# Nanobody substitutions at the interface with a plant NAD-dependent epimerase/dehydratase domain

The target was an NAD-dependent epimerase/dehydratase domain-containing protein from Mesangiospermae.

Target sequence: MSKVCVTGAAGYIASWLVKKLLERGCTVHGTLRNLGDEKKAGLLRGLPGAAERLVLFEADIYDAASFEPAIQGCEFVFLVATPLQHNSGSSKVTTH

Starting nanobody, numbered sequentially along the chain: QVQLQESGGGLVQPGGSLRLSCAASGLTSSSQVMGWFRQAPGKEREFVAMIFWSVGIADYADSVKGRFTISRDNGKNTVYLQMDSLKPEDTAVYYCAATGGPISGGFGAETYASWGQGTQVTVSS

This is the structural model for those sequences.
């Protein structure tokens, strides 16, 4: 039984992969940009097997260290895209 | 540099079977997904099947579900497409592909960075 990390877990591809990994009995570490986004977090927590084996982490692509808790202990890490378009992070710095 | 070479294409009767192979070299951790696409004359290249290399999780186009099976042999760096119950509409050039970075969007061709040269499959009526 593997422990697997999936980045951007609420995305279309990523949520499908999380579902498949949970179905196989894997423990899944999923990252979201914002854990307070109840729509995205709720979608993931509602997946079969999620209550037992899905752990969500908040991680920001502009802070590589933020991913470390999610990656720790994982046999595989799946990189599912962030929506980058040569913004050089400016739009992601979503200023106040 | 990922390099891909397909083999196993040919001429087959309707209802028959073929097994395609895709030999890969230069796979890295960025090669998370391998897939098969096909292109019939005058049509756009279309998704057939994909597999997550490390865990073997696969998905298929609806038109081939139940007839085609994608698999891999990590020891040989090879992906296979077993095609059963072949139909004339399966006639196409089949391409192997591999991702080269984060997966984005759906399973469309844009997600794949490396491509083979293609192998012809002809299902004669």
């Amino acid at each position: 039984m593997s422990k697997v990390c999936v980045t951007g877990a609420a995305g279309y591809i990523a949520s499908w992969l999380v579902k498949k990994l949970l179905e196989r009995g894997c423990t899944v570490h999923g990252t979201l940009r914002n854990l307070g986004d109840e729509k995205k977090a709720g979608l993931l927590r509602g997946l079969p097997g999620a209550a037992e084996r899905l752990v969500l982490f908040e991680a920001d692509i502009y802070d590589a260290a933020s991913f470390e808790p999610a990656i720790q202990g994982c046999e595989f890490v799946f990189l599912v895209a962030t929506p980058l378009q040569h913004n050089s992070g400016s739009s992601k710095v979503t200023t106040h | 540099q990922v390099q891909l070479q397909e083999s196993g294409g040919g001429l087959v009767q309707p209802g028959g079977s073929l097994r395609l192979s895709c030999a890969a070299s230069g796979l890295t951790s960025s090669s998370q997904v391998m897939g098969w696409f096909r292109q019939a004359p005058g049509k756009e290249r279309e998704f057939v099947a994909m597999i997550f290399w490390s865990v073997g999780i696969a998905d298929y186009a609806d038109s081939v579900k139940g007839r085609f099976t994608i698999s891999r042999d990590n020891g040989k760096n090879t992906v296979y497409l077993q095609m059963d119950s072949l139909k004339p509409e399966d006639t196409a050039v089949y391409y192997c592909a591999a991702t080269g970075g984060p997966i984005s969007g759906g399973f469309g061709a844009e997600t794949y960075a490396s491509w083979g040269q293609g192998t012809q499959v002809t299902v004669s009526s």

All structures, and all judgments of whether a substitution strengthened or weakened binding, came from computation and were not measured.

## CDR2 and CDR3 against the target's helix and strand

The first variant, F52R+S54G+F107Y, was a far poorer predicted binder than the starting design, which served as the parent sequence. In that parent, CDR2 residue F52 lay against target W16, L17 and F78, S54 rested on target F76, and CDR3 residue F107 covered target I13 and W16. The variant could not be placed reliably. A charge and an extra hydroxyl may have suited this nonpolar surface badly, although the substitutions were not tested separately.

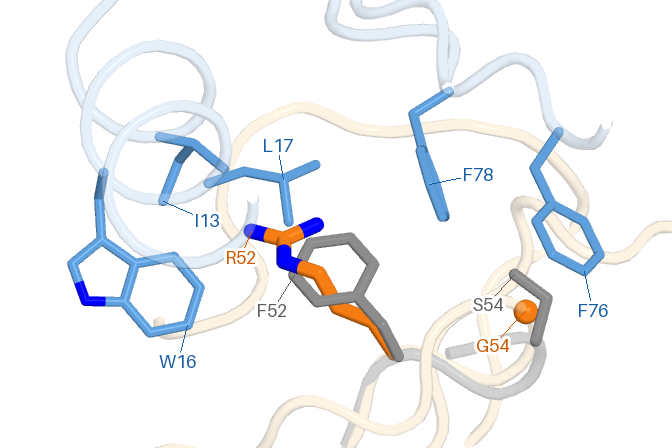
F52R and S54G, overlaid on the parent's pose near target W16, L17, F76 and F78, with old side chains gray, new ones orange and target residues blue. Throughout, dashed lines are the polar contacts of just the one model drawn; a bond that most other predictions lack is treated as absent in the text.

S54V+I103F ranked lower than the parent, and its pose was uncertain. Binder I103 had touched target I13 while its main chain hydrogen-bonded to that of target L79 and A81. A phenyl ring can in principle keep such bonds, so the contacts did not reveal whether it or the valine was responsible.

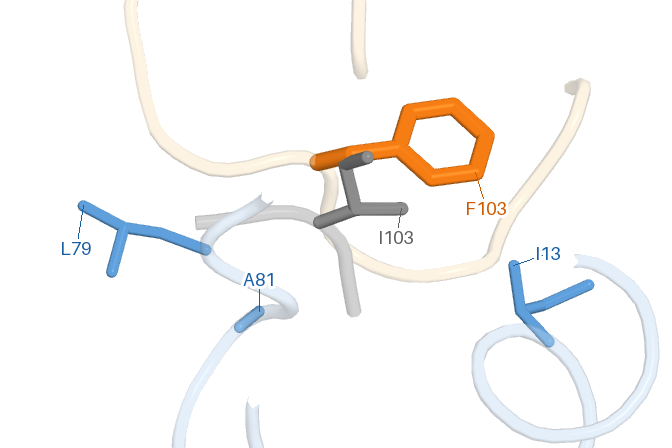
I103F beside target I13, L79 and A81.

A large predicted loss followed V55Q+F107E, which yielded no dependable model of the complex. Binder V55 had rested on target F76 and F78, with a backbone hydrogen bond to target R24. Both substitutions put polar groups where hydrophobic side chains had met aromatic ones, probably at a cost in desolvation.

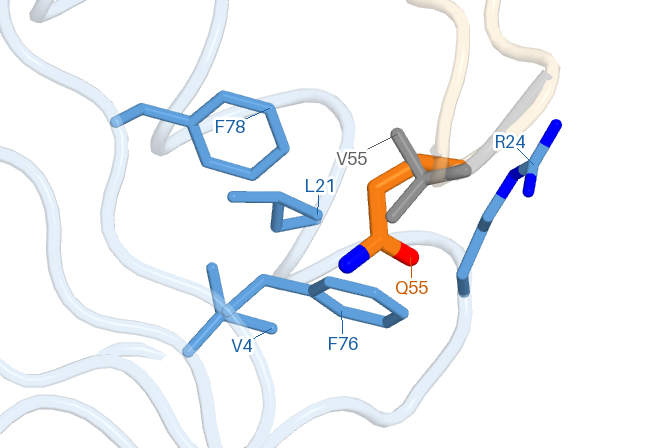
V55Q, overlaid on the parent's pose near target L21, R24, F76 and F78.

I57D+F107L also ranked far lower, without a settled binding mode. Binder I57 had lain along the target helix, against W16, K20, L21 and R24. An aspartate might seem a natural partner for the two basic residues, but it offers little nonpolar surface to their aliphatic stems or their hydrophobic neighbours. This variant alone could not distinguish that effect from the smaller side chain at 107.

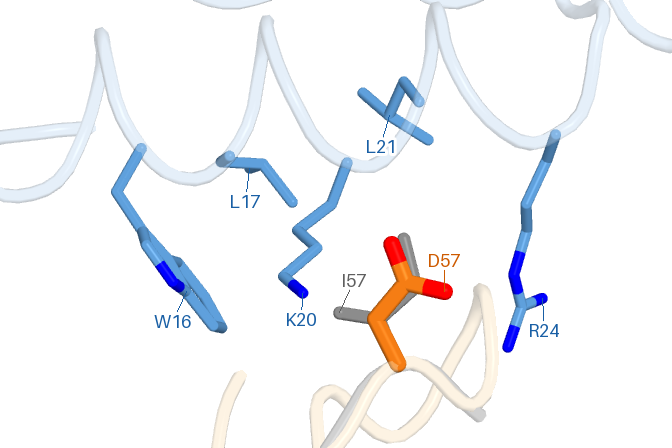
I57D, overlaid on the parent's pose near target W16, K20, L21 and R24.

With I103Y+G105N, the nanobody was a poorer predicted binder. The tyrosine kept the contact with target I13 and the main-chain bonds to target L79 and A81, while the asparagine, like the glycine before it, only grazed I13. Elsewhere, binder M50 settled against target W16 and binder Q32 lost its packing against target L79. These modest shifts did not clearly explain the result.

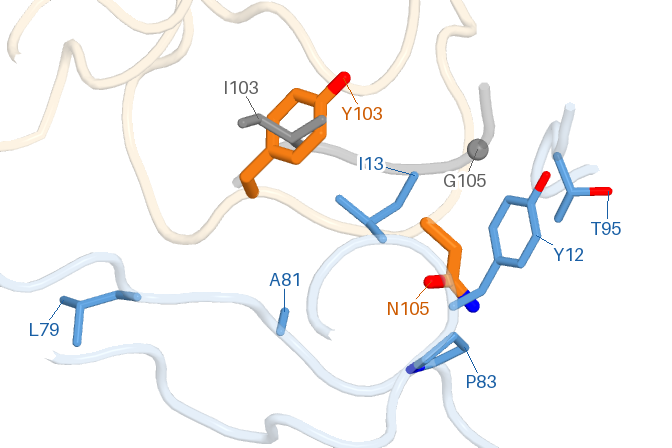
I103Y and G105N with target Y12, I13, L79 and A81.

F52W+I57E produced a large predicted loss and no trustworthy pose. Both original side chains had shared target W16. The larger indole may have crowded that site, and the glutamate, like the earlier aspartate, replaced a hydrophobic contact along the helix with a charge.

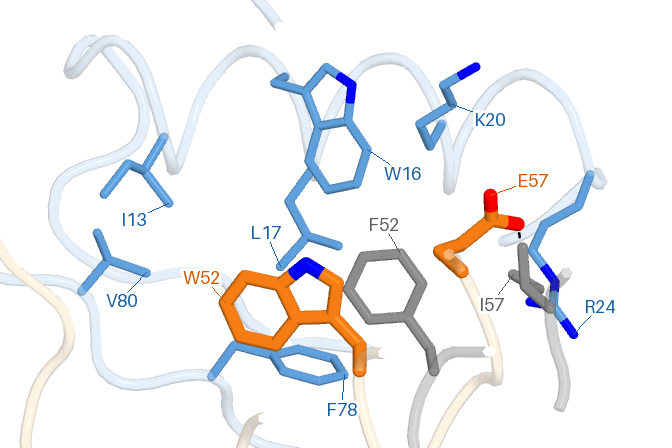
F52W and I57E near target W16, L17, K20, R24 and F78.

M50F+S54V+S104L ranked lower, again with an unresolved pose. Binder M50 and S104 had only brushed target W16 and A81, respectively, and larger hydrophobic groups brought no evident benefit. Both variants containing S54V had now lost ground, hinting that the serine beside target F76 was preferable, although each carried other changes.

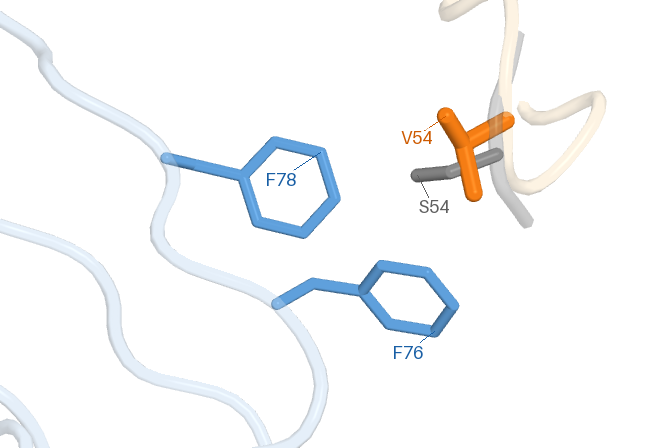
S54V beside target F76 and F78.

## The loops around target I13 and F78

G105Q+F107L was a far better predicted binder and became the parent sequence. Where glycine had scarcely reached target I13, Q105 hydrogen-bonded to the backbone of target G8, Y12, I13 and A14, formed a main-chain bond with I13, and fitted against target G11, I13 and V80. L107 kept the contact with I13 but gave up target W16, which binder M50 now engaged. Binder I103 no longer leaned on I13.

The glutamine amide seemed well suited to the exposed backbone groups where the target's glycine-rich loop enters the helix, which the shorter asparagine had not engaged. The leucine may have helped by making room, so the gain belonged to the pair. The presence of F107L here also suggested that I57D had driven the earlier loss.

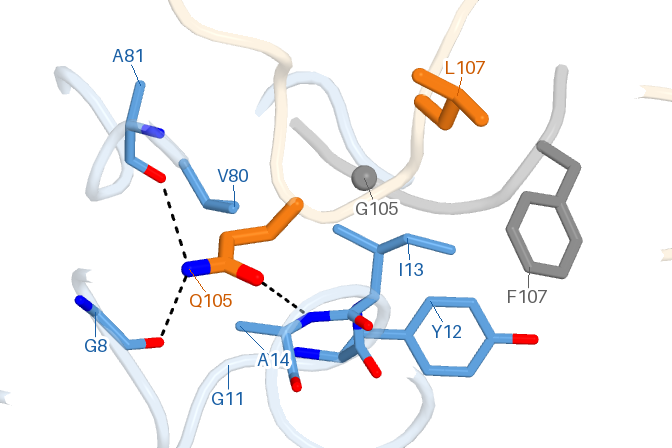
G105Q and F107L with target G8, G11, Y12, I13, A14 and V80.

Against this new parent, F52Y+S54E ranked far lower and could not be positioned with confidence. The substitutions added a hydroxyl to the ring lying among target W16, L17 and F78, and a charge beside target F76. Neither group had an obvious polar partner there.

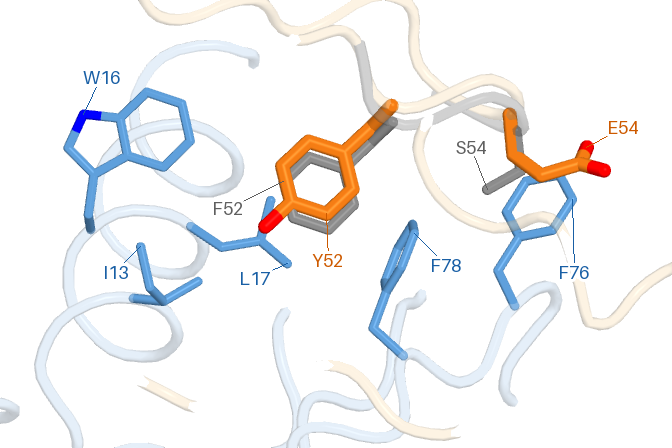
F52Y and S54E near target W16, L17, F76 and F78.

Q32P+Q105G brought a large predicted loss, and the pose became unreliable. Reverting position 105 removed the side chain that had bonded to the glycine-rich loop. In CDR1, proline could not reproduce the side-chain chemistry of Q32, which had lain against target F78 and L79 and hydrogen-bonded to the L79 backbone. Either loss could have mattered.

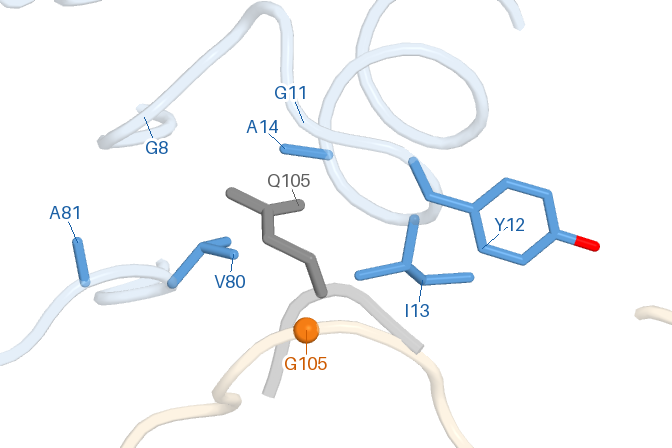
Q105G with target G8, G11, Y12, I13, A14 and V80.

I103K+G106V was a much poorer predicted binder, with no well-defined placement. Binder I103 now contacted target V80 while maintaining its main-chain pairing, whereas G106 only skimmed target Y12 and V93. A lysine near the nonpolar V80, or a branched residue constraining the loop next to binder Q105, might have disturbed this arrangement.

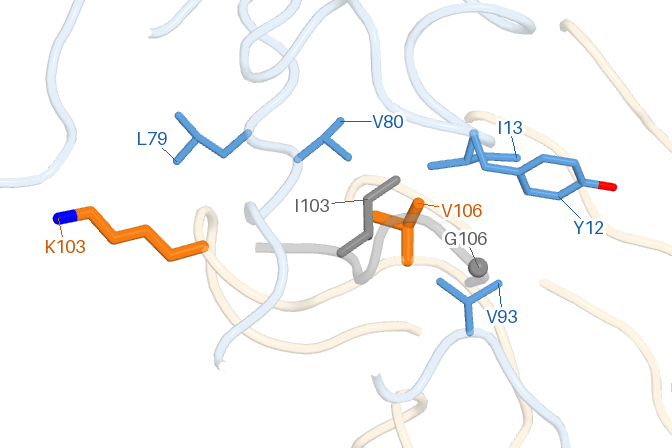
I103K and G106V, overlaid on the parent's pose near target Y12, L79, V80 and V93.

F52Y+G56R likewise ranked far below the parent and gave no credible pose. Binder G56 had been at the fringe of target R24, so arginine risked both crowding and charge repulsion. The recurrence of F52Y in a large loss also cast suspicion on the added hydroxyl.

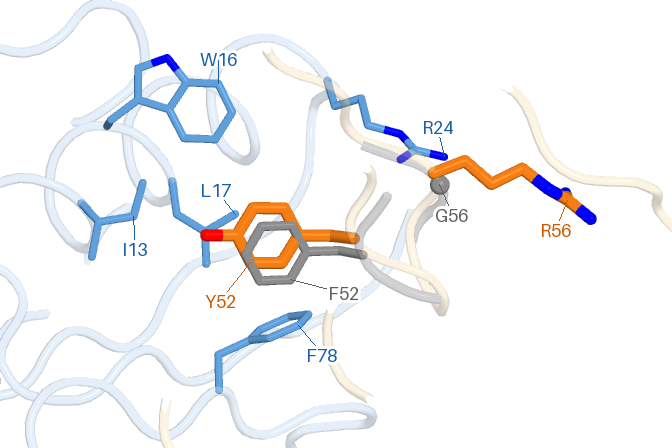
F52Y and G56R near target W16, L17, R24 and F78.

## The margins of the interface

P102S+G106S+A113D resulted in a predicted loss. Binder S102 still touched target L79, as the proline had, but neither S106 nor D113 held a lasting contact, and binder I57 lost a contact it had acquired with target L17. Serine may have offered L79 too little nonpolar surface, although the contacts gave only a weak explanation.

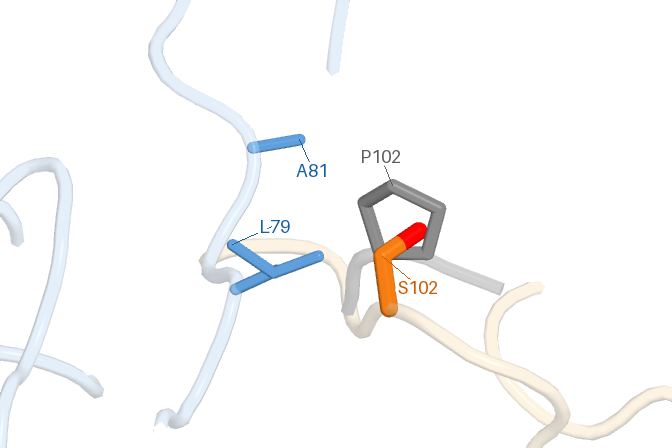
P102S beside target L79 and A81.

G100K+S104N ranked higher and was adopted as the parent sequence. Binder position 100 made no persistent contact with the target as either residue. N104 remained peripheral, brushing target A81 as well as the I13 and V80 that serine had approached. The contacts did not account for the gain, which may have involved the conformation of CDR3.

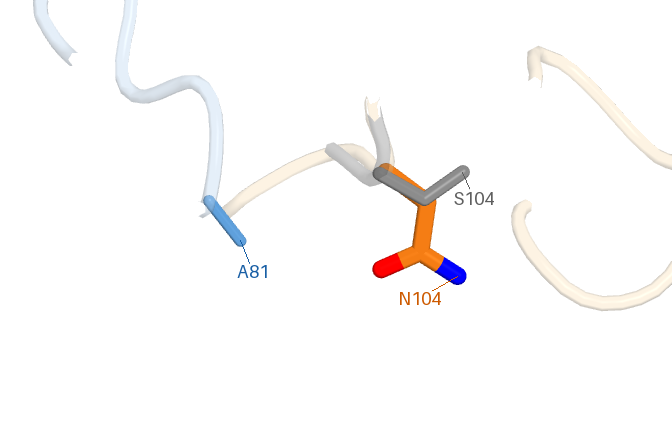
S104N beside target A81.

G56W+D59L was a far poorer predicted binder. The tryptophan only grazed target R24, as glycine had, and the leucine kept the aspartate's contact with target W16, but binder M50 lost its own contact with W16. So large an effect was not evident from these changes alone. Replacing glycine may have strained the CDR2 turn.

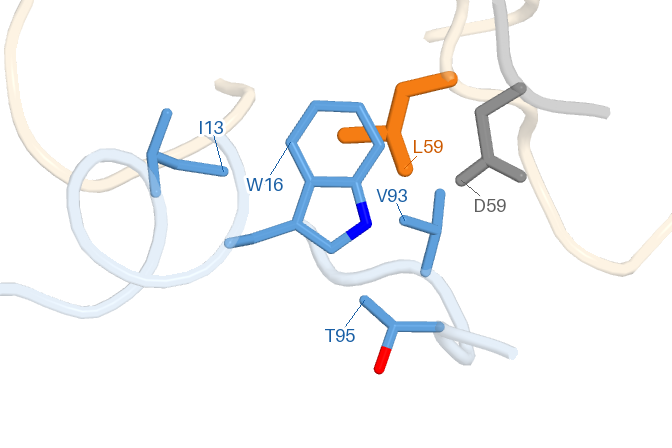
D59L near target I13, W16, V93 and T95.

W53R+P102I+G106D gave a predicted gain, and the variant became the next parent sequence. Whereas proline had reached only target L79, I102 lay against L79, V80 and A81. Binder positions 53 and 106 had no stable target contacts before or after. Broader hydrophobic coverage of this target loop was the most visible explanation and was consistent with the earlier serine result, though indirect effects of the two charged residues could not be excluded.

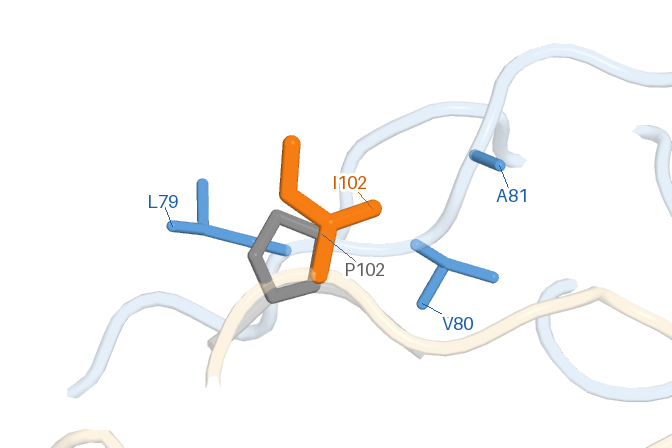
P102I with target L79, V80 and A81.

## The CDR2 turn and the pairing with target L79 and A81

V55Y+G56N+I103V ranked far lower than this parent. Binder Y55 added target L21 to the contacts with F76 and F78, and the backbone hydrogen bond to target R24 passed from position 55 to N56. In CDR3, however, V103 lost the main-chain bonds to target L79 and A81 and only brushed V80. Binder Q105 also lost its packing against target I13 and a hydrogen bond it had by then formed to the A81 backbone. The added CDR2 contact apparently did not compensate for the loosening of CDR3.

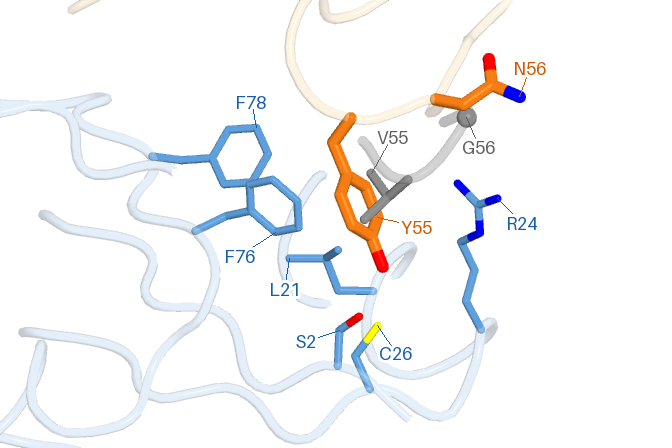
V55Y and G56N near target L21, R24, F76 and F78.

F52Y+S54T+I103Y incurred a large predicted loss and left the pose undetermined. It placed a hydroxyl among target W16, L17 and F78, a branched side chain beside target F76 and a bulky ring near target V80. Every variant containing F52Y had ranked far lower, which suggested a preference for phenylalanine without isolating it.

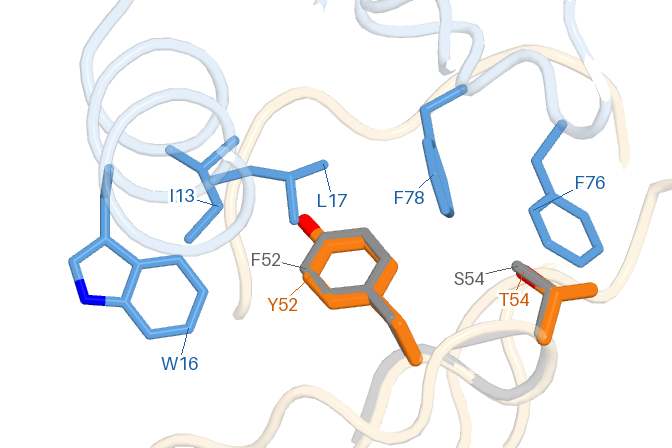
F52Y and S54T, overlaid on the parent's pose near target W16, L17, F76 and F78.

I57F+I103P was a much poorer predicted binder, and no reliable complex emerged. Proline lacks the amide hydrogen that position 103 probably contributed to the pairing with target L79 and A81. Phenylalanine preserved hydrophobicity at binder position 57, but may have fitted the surface formed by target W16, L17, K20, L21 and R24 less well than isoleucine.

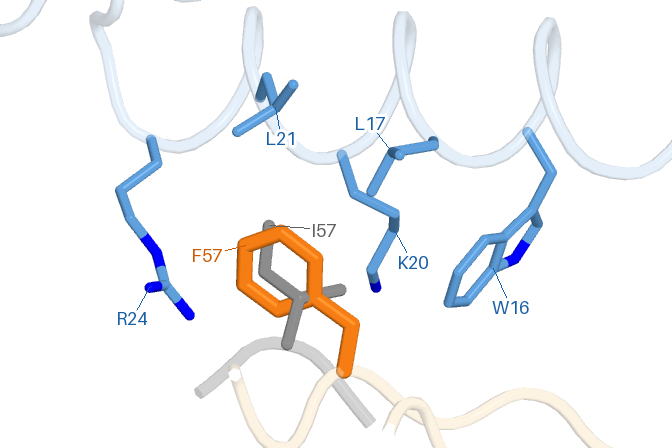
I57F with target W16, L17, K20, L21 and R24.

## What the target wants from a binder

The best design overall carried W53R+G100K+P102I+S104N+G105Q+G106D+F107L. It was a far better predicted binder than the starting nanobody, and its interface was modelled with confidence.

Final sequence: QVQLQESGGGLVQPGGSLRLSCAASGLTSSSQVMGWFRQAPGKEREFVAMIFRSVGIADYADSVKGRFTISRDNGKNTVYLQMDSLKPEDTAVYYCAATKGIINQDLGAETYASWGQGTQVTVSS

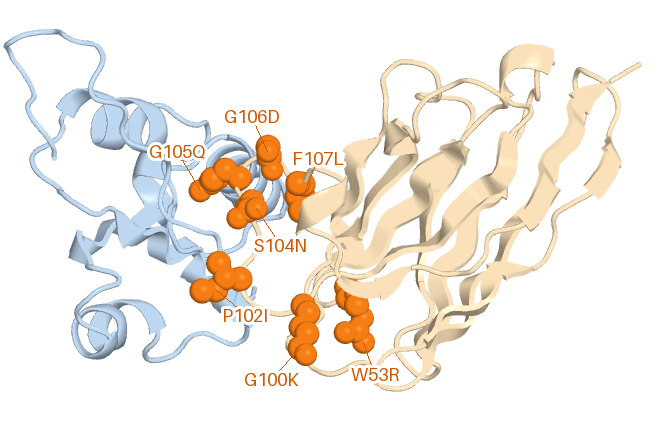
The final complex, with the target pale blue, the binder pale orange and the side chains that differ from the start shown as orange spheres.

The predictions favored hydrophobic coverage of the target's helix and strand, combined with hydrogen bonds to its exposed backbone. In CDR2, this meant keeping F52 against target W16, L17 and F78, V55 against target F76 and F78, and I57 along the helix. The small S54 stayed beside target F76, G56 stayed in the turn, and M50 and D59 contacted target W16. In CDR1, Q32 supplied a hydrogen bond to the target's L79 backbone.

In CDR3, the predictions favored a long neutral amide, Q105, reaching the target backbone at G8 and Y12 to A14, together with an aliphatic L107 on target I13. They also favored a branched hydrophobic I102 over target L79 to A81, and I103 with its main chain paired to that loop.

Predicted losses accompanied charges at binder positions 52, 54, 57 and 103, larger rings at 52, any tested replacement of G56 or I103, and removal of the glutamine at 105. The charges that were carried forward, at 53, 100 and 106, all lay outside stable contact with the target. Because every variant combined substitutions, these preferences were inferences from patterns across the variants.